# Swapping side chains in a minibinder against a pentapeptide repeat protein

The target was a pentapeptide repeat-containing protein from Flavobacterium. The site lay near its N-terminus, along a short strand and the loops on either side.

Target sequence: MTDQVIYNFNFTNCLLDYTKFYALKLKQIQFTGCSLVAADFMQTDLTEALFDNCDLRRTVFIQTNLTKADFTTSFNYAFDPEANKIKKAKFSLEGLPGLLSKYNIIIK

Starting minibinder, 73 residues: MKITKKELKTFIIFFIAYFQSKKINPDAKLTFNFSDSDESSFFNKIAEKIIKLLKKYPNKDLYEIAEEIIEKV

All structures and effects on binding described here were predicted by computer, and none was measured in an experiment.

In the starting model, binder Lys29, Thr31 and Asn33 paired through their backbones with target Thr12, Asn10 and Tyr7. The binder's first helix lay alongside, setting Phe14 into a hydrophobic patch formed by target Phe9, Phe11, Phe21, Leu24 and Leu26.

Each variant carried two swaps in the binder and was compared with the reference, meaning the best design up to that point.

## Phenylalanine 14 to tryptophan, alanine 28 to tyrosine

Predicted affinity was far lower than for the starting design. The variant could not be placed reliably on the target. Both swaps added bulk, one in the hydrophobic patch and one in a loop against target Cys14, so crowding was a plausible cause.

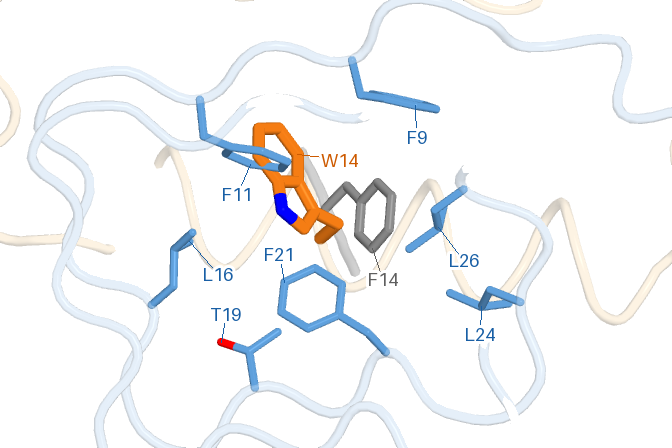
Phenylalanine 14 to tryptophan, overlaid on the reference pose, with the old side chain gray, the new one orange and target residues including Phe9, Phe11 and Phe21 blue. In every panel, a dashed line is a polar contact in that particular model; the description keeps to bonds found in a majority of the models.

## Glutamate 7 to glutamine, isoleucine 24 to valine

These first-helix swaps were predicted to be neutral and were not kept. Glu7 had only grazed target Gln4 and Val5, whereas Gln7 rested against target Tyr7. Position 24 stayed at the fringe of target Leu15 with either side chain.

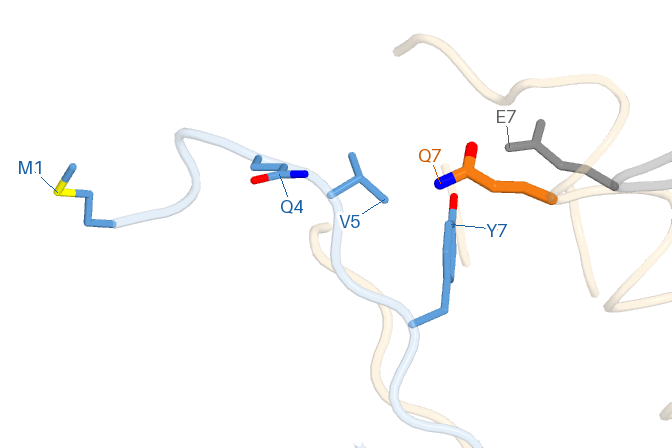
Glutamate 7 to glutamine, near target Gln4, Val5 and Tyr7.

## Asparagine 25 to glycine, glutamate 39 to aspartate

This variant underperformed badly in silico and gave no dependable bound structure. Loop residue Asn25 had hydrogen-bonded to the backbone of target Asn13, and Glu39 in the second helix had touched target Val5. Glycine may have loosened the loop, or the shorter aspartate may have fallen out of reach.

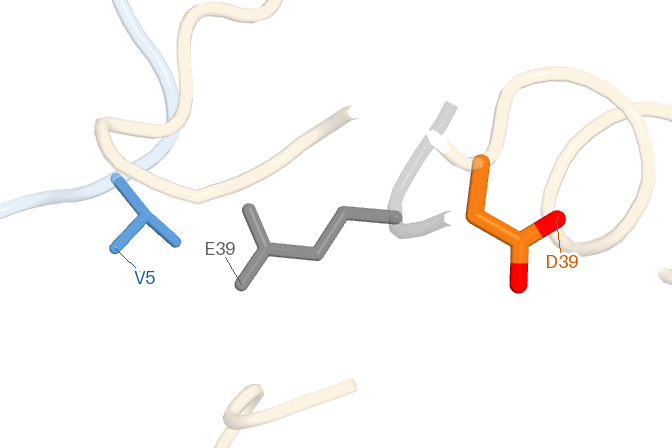
Glutamate 39 to aspartate, overlaid on the reference pose beside target Val5.

## Lysine 6 to glutamate, phenylalanine 32 to tyrosine

Predicted binding was greatly improved, and this variant became the reference. In the first helix, Lys6 had hydrogen-bonded to the backbone of target Ala23. Glu6 instead lay against target Lys25, whose positive charge plausibly suited an acid. In the loop after the binder's strand, Tyr32 kept the contact with target Phe9 and added Ile6.

Binder Ile3 and Glu7 also engaged target Val5, and binder Phe11 met target Ile6. The gain could not be assigned to either swap alone.

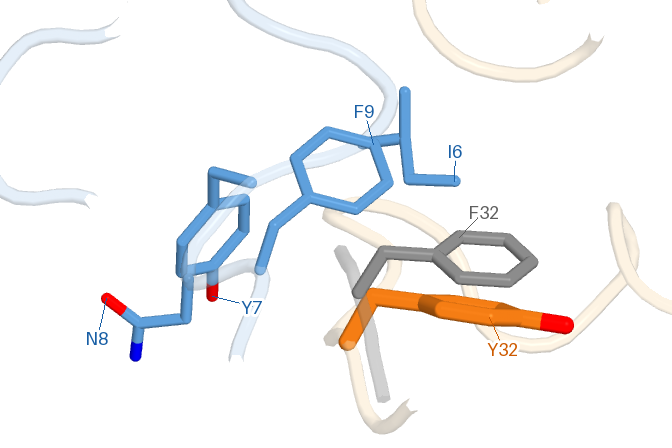
Phenylalanine 32 to tyrosine, with target Ile6, Tyr7, Asn8 and Phe9.

## Glutamate 7 to alanine, alanine 28 to isoleucine

Against the new reference, this pair was computed to be highly unfavorable. Its placement was too uncertain to read contacts from. Alanine could not supply the side-chain hydrogen bond from Glu7 to the backbone of target Val5, and branched isoleucine may have been too large beside target Cys14.

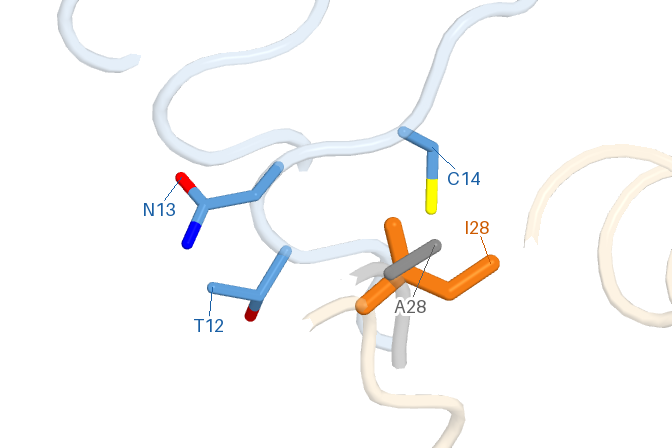
Alanine 28 to isoleucine, near target Thr12, Asn13 and Cys14.

## Aspartate 27 to phenylalanine, lysine 29 to leucine

Predicted binding was sharply reduced, and no trustworthy complex emerged. Loop residue Asp27 had only skimmed target Thr12 and Asn13, while Lys29 had bonded to Thr12 through backbone atoms that leucine also has. Those contacts did not explain the loss.

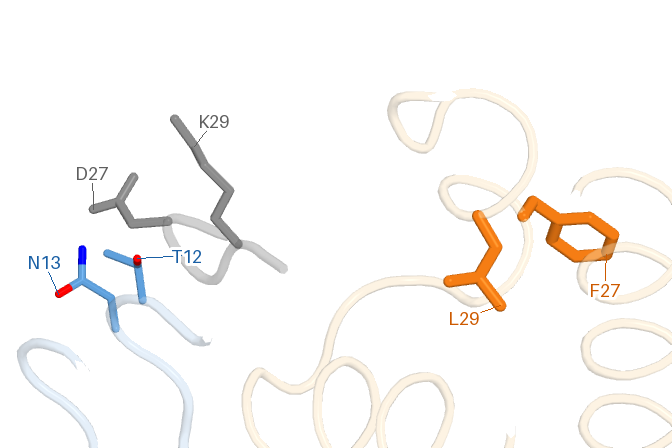
Lysine 29 to leucine and aspartate 27 to phenylalanine, overlaid on the reference pose by target Thr12 and Asn13.

## Threonine 31 to histidine, tyrosine 32 to alanine

The variant underperformed the reference in silico. His31 preserved the backbone bond to target Asn10, and binder Asn33 gained one to target Asn8. Ala32 still touched target Phe9 but no longer reached Ile6, which suggested that the ring had filled useful space between them.

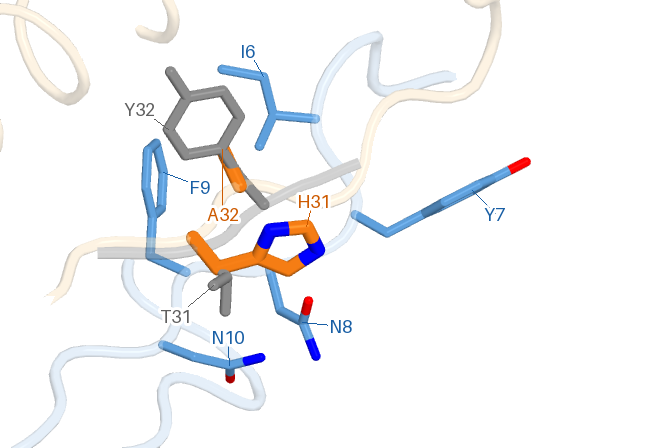
Tyrosine 32 to alanine and threonine 31 to histidine, along target Ile6 through Asn10.

## Tyrosine 18 to phenylalanine, alanine 28 to tyrosine

Together these swaps were predicted to be strongly deleterious, leaving the binding mode unresolved. Tyr18 in the first helix had only brushed target Phe11, while Ala28 had sat against target Cys14. Three variants enlarging position 28 had now fared poorly with different partner swaps, pointing to a tight space there without proving it.

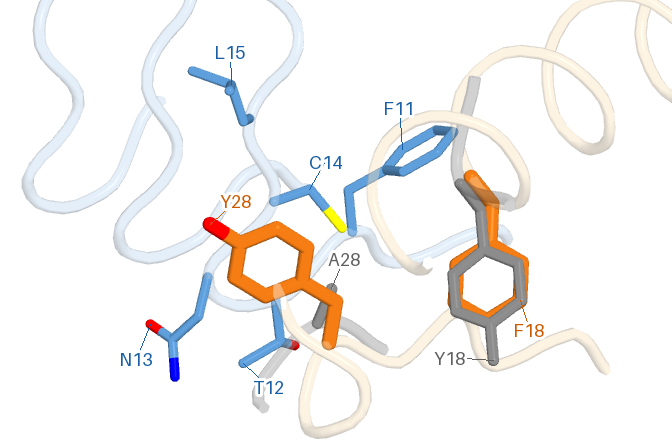
Alanine 28 to tyrosine and tyrosine 18 to phenylalanine, with target Phe11 through Leu15.

## Threonine 31 to valine, phenylalanine 34 to lysine

Predicted affinity was much lower. Val31 maintained the strand pairing with target Asn10, but loop residue 34 moved from target Ile6 to Val5. Binder Ile3 lost its contact with target Val5, and Glu7 lost its hydrogen bond there. A charged chain was probably a poor substitute for a ring against hydrophobic Ile6.

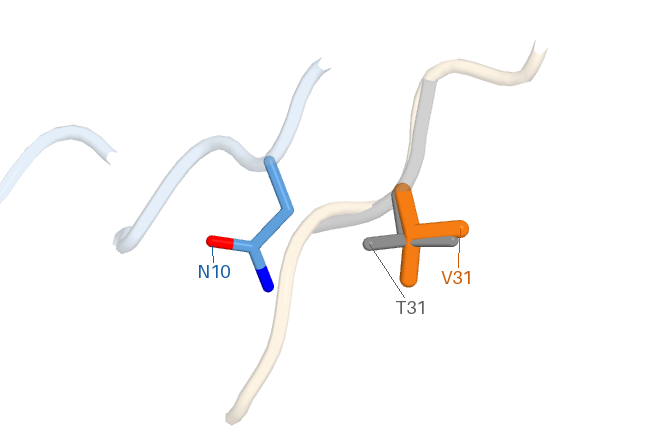
Threonine 31 to valine, opposite target Asn10.

## Lysine 2 to isoleucine, phenylalanine 11 to methionine

This combination was computed to be unfavorable. Position 2 remained marginal to target Val5, while Met11 in the first helix reached target Phe9 as well as Ile6. Elsewhere, binder Tyr63 met target Tyr22, but binder Asn33 and Glu39 lost packing against target Asn8 and Val5. These mixed changes offered no clear cause.

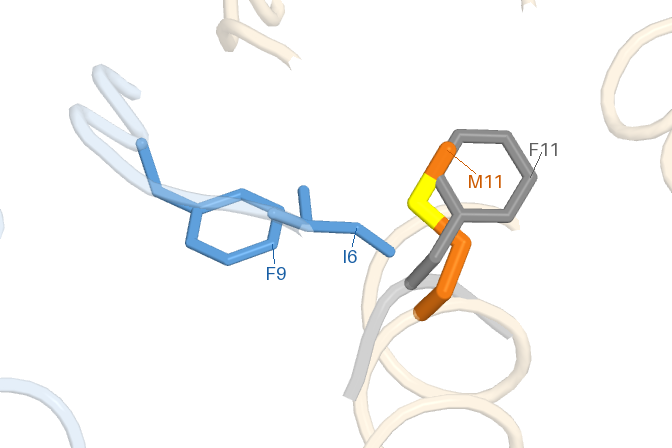
Phenylalanine 11 to methionine, beside target Ile6 and Phe9.

## Phenylalanine 14 to asparagine, phenylalanine 43 to isoleucine

This variant outperformed the reference in silico by a wide margin and replaced it. Phe14 had contacted target Phe9, Phe11, Phe21, Leu26 and Ile29, of which Asn14 retained Phe9 and Phe11. In the second helix, Ile43 kept target Ile6 and gave up Val5.

Meanwhile, binder Phe11 reached target Phe9, and Tyr63 in the third helix hydrogen-bonded to the backbone of target Tyr22. Removing rings from a hydrophobic interface is usually costly, but here smaller side chains may have let the helices settle better. Neither swap was tried alone.

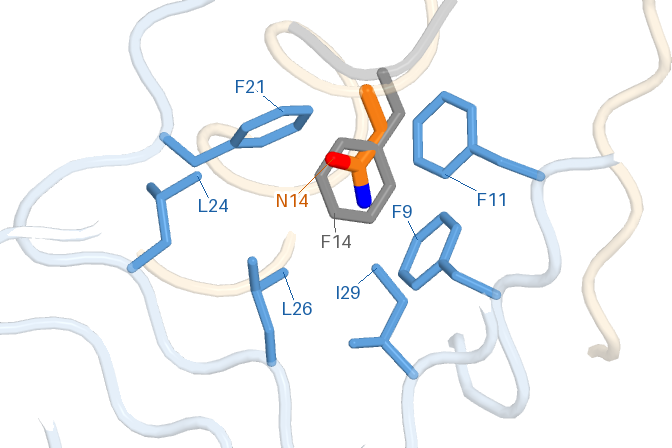
Phenylalanine 14 to asparagine, with target Phe9, Phe11, Phe21, Leu24, Leu26 and Ile29.

## Lysine 9 to arginine, isoleucine 24 to lysine

Predicted binding was essentially unchanged, so the reference stood. On the first helix, Arg9 lost the contact with target Leu24, and binder Lys24 only grazed target Leu15, where isoleucine had packed. New contacts from binder Ala17 and Asn25 may have compensated.

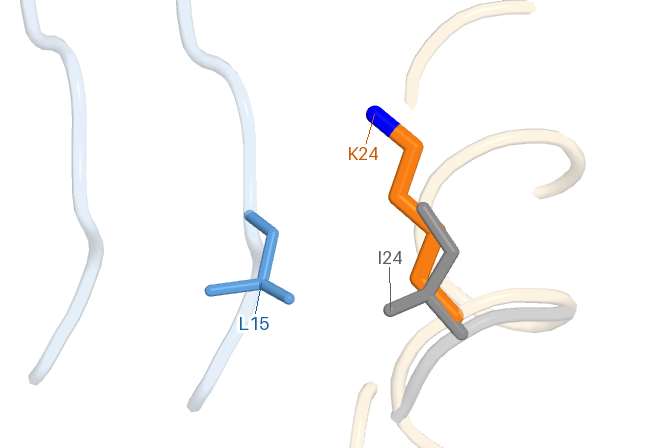
Isoleucine 24 to lysine, next to target Leu15.

## Glutamate 7 to alanine, phenylalanine 11 to leucine

The pair was predicted to be severely deleterious. Leu11 still met target Ile6 and Phe9, but Ala7 lost the hold on target Gln4 and Val5, including the hydrogen bond. Both variants carrying Ala7 fell far behind, which suggested that this bond mattered.

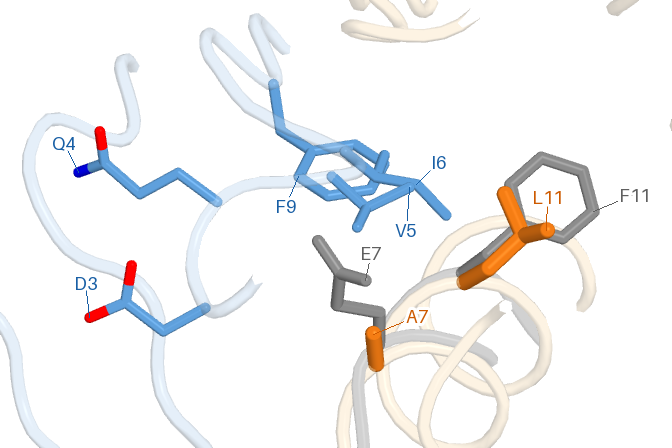
Phenylalanine 11 to leucine and glutamate 7 to alanine, near target Gln4, Val5, Ile6 and Phe9.

## Phenylalanine 11 to arginine, aspartate 27 to glutamate

Predicted affinity dropped steeply. Position 27 stayed peripheral, while Arg11 kept target Phe9 but lost Ile6. The hydrogen bond from binder Glu7 to target Val5 also disappeared. A charge among these hydrophobic residues was the likelier problem.

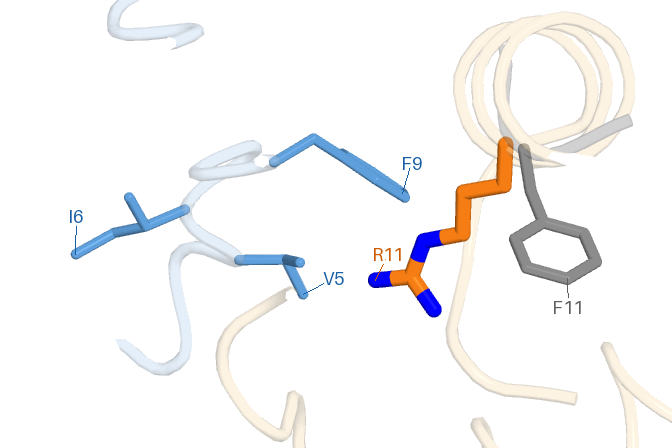
Phenylalanine 11 to arginine, with target Val5, Ile6 and Phe9.

## Aspartate 27 to tyrosine, tyrosine 63 to tryptophan

These swaps were computed to be neutral and were not carried forward. Tyr27, like aspartate, hardly met the target. Trp63 still lay against target Lys20 and Tyr22 and added Leu24, but lost the hydrogen bond to the Tyr22 backbone, apparently an even trade.

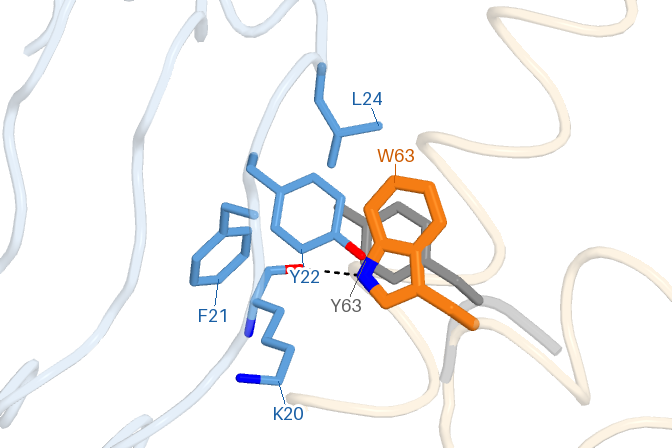
Tyrosine 63 to tryptophan, near target Lys20, Phe21, Tyr22 and Leu24.

## Glutamate 6 to arginine, phenylalanine 11 to valine

This variant heavily underperformed in silico. Glu6 had formed a salt bridge with target Lys25, and Arg6 put a like charge there instead. The smaller Val11 held target Ile6 but lost Phe9. Charge repulsion and poorer packing could both have contributed.

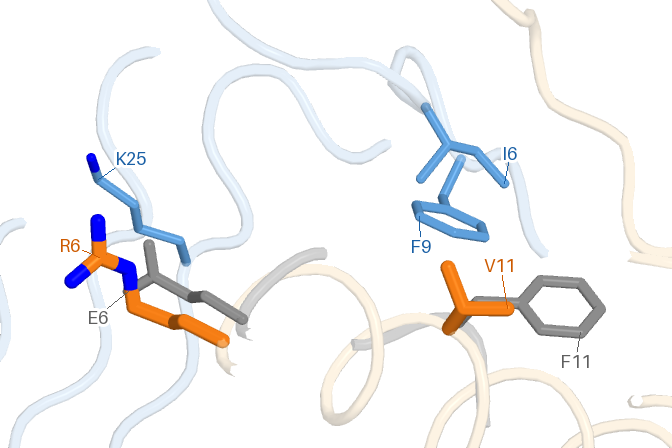
Glutamate 6 to arginine and phenylalanine 11 to valine, with target Ile6, Phe9 and Lys25.

## Threonine 31 to asparagine, tyrosine 63 to valine

Predicted binding was reduced. Asn31 retained the backbone bond to target Asn10, but Val63 made no lasting contact. Valine was presumably too short to reach target Lys20 and Tyr22, and its side chain could not hydrogen-bond.

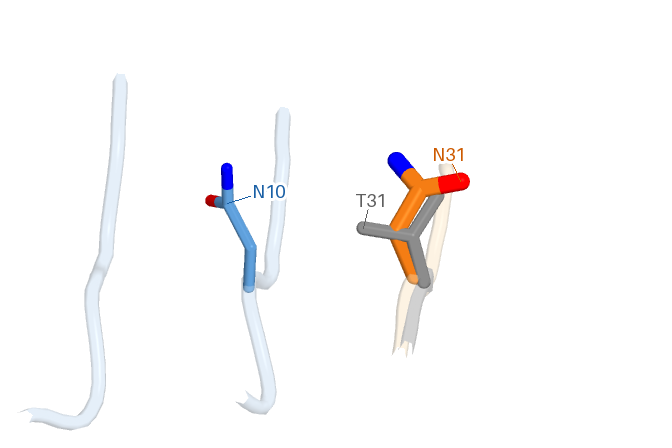
Threonine 31 to asparagine, opposite target Asn10.

## Lysine 29 to threonine, leucine 30 to histidine

These strand swaps were computed to be very unfavorable. Thr29 kept the backbone bond to target Thr12. Leu30 had rested on target Phe11, and His30 touched target Phe9 too, while binder Phe11 lost that contact. The polar ring may have disturbed this hydrophobic cluster.

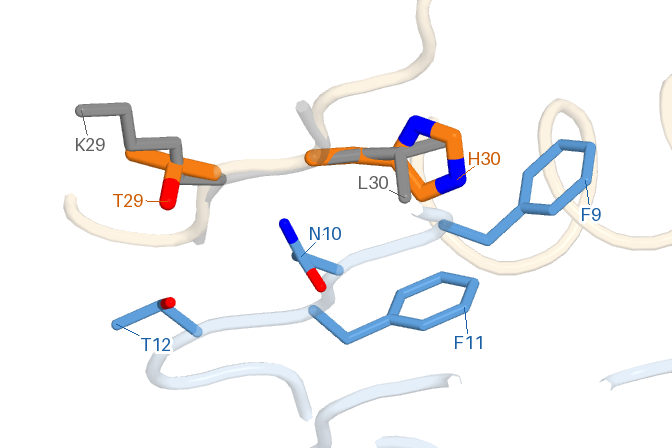
Lysine 29 to threonine and leucine 30 to histidine, along target Phe9 through Thr12.

## Isoleucine 3 to tyrosine, alanine 17 to leucine

Predicted affinity was lower. Near the binder's N-terminus, Tyr3 added target Ile6 to its contact with Val5. In the first helix, Leu17 pressed on target Phe11, Thr19 and Phe21, which alanine had scarcely reached. However, binder Ser21, Ser35 and Glu39 lost contacts, so the added bulk may have displaced other parts of the interface.

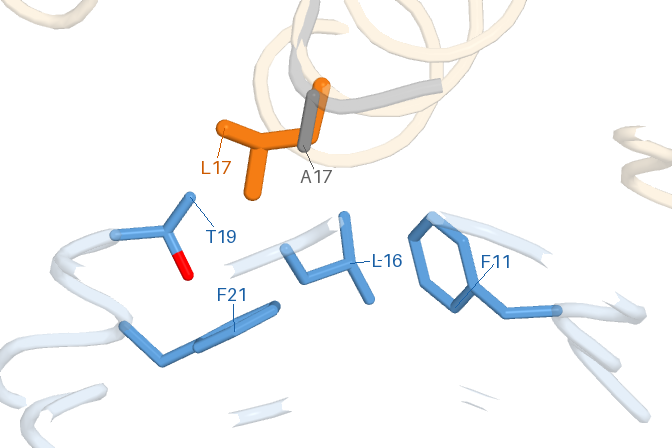
Alanine 17 to leucine, with target Phe11, Leu16, Thr19 and Phe21.

## The resulting design

The best design combined lysine 6 to glutamate, phenylalanine 14 to asparagine, phenylalanine 32 to tyrosine and phenylalanine 43 to isoleucine. It far outperformed the start in silico, and its interface was modelled with confidence.

Final sequence: MKITKEELKTFIINFIAYFQSKKINPDAKLTYNFSDSDESSFINKIAEKIIKLLKKYPNKDLYEIAEEIIEKV

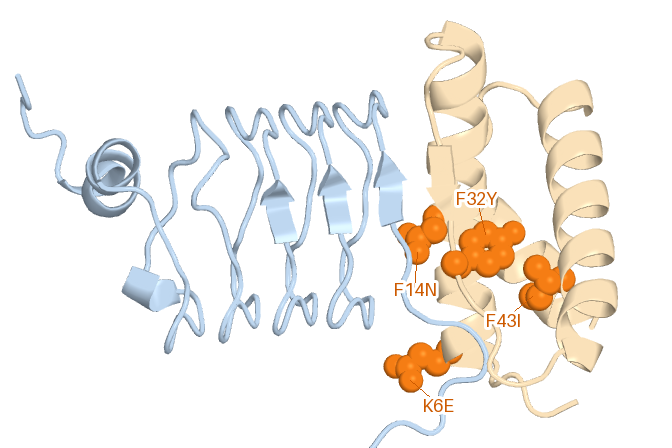
The final complex, with the target pale blue, the binder pale orange and the side chains that differ from the start as orange spheres.

## What this target wanted from a binder

The predictions favored backbone pairing from binder residues 29, 31 and 33, flanked by hydrophobic cover. Binder Phe11, Tyr32, Phe34 and Ile43 gathered around target Ile6, with the first two also on target Phe9, and binder Leu30 lay on target Phe11. Around this core, they favored an acid at position 6 facing target Lys25, Glu7 bonded to the backbone of target Val5, and a large, hydrogen-bonding aromatic at 63 against target Lys20 and Tyr22. The smaller Asn14 and Ile43 were jointly preferred to two phenylalanines.

Because swaps came in pairs, lessons about single positions remained inferences. The predictions argued against extra bulk at 28, alanine at 7 or 32, histidine at 30, a positive charge at 6 or 34, and every replacement tried for binder Phe11.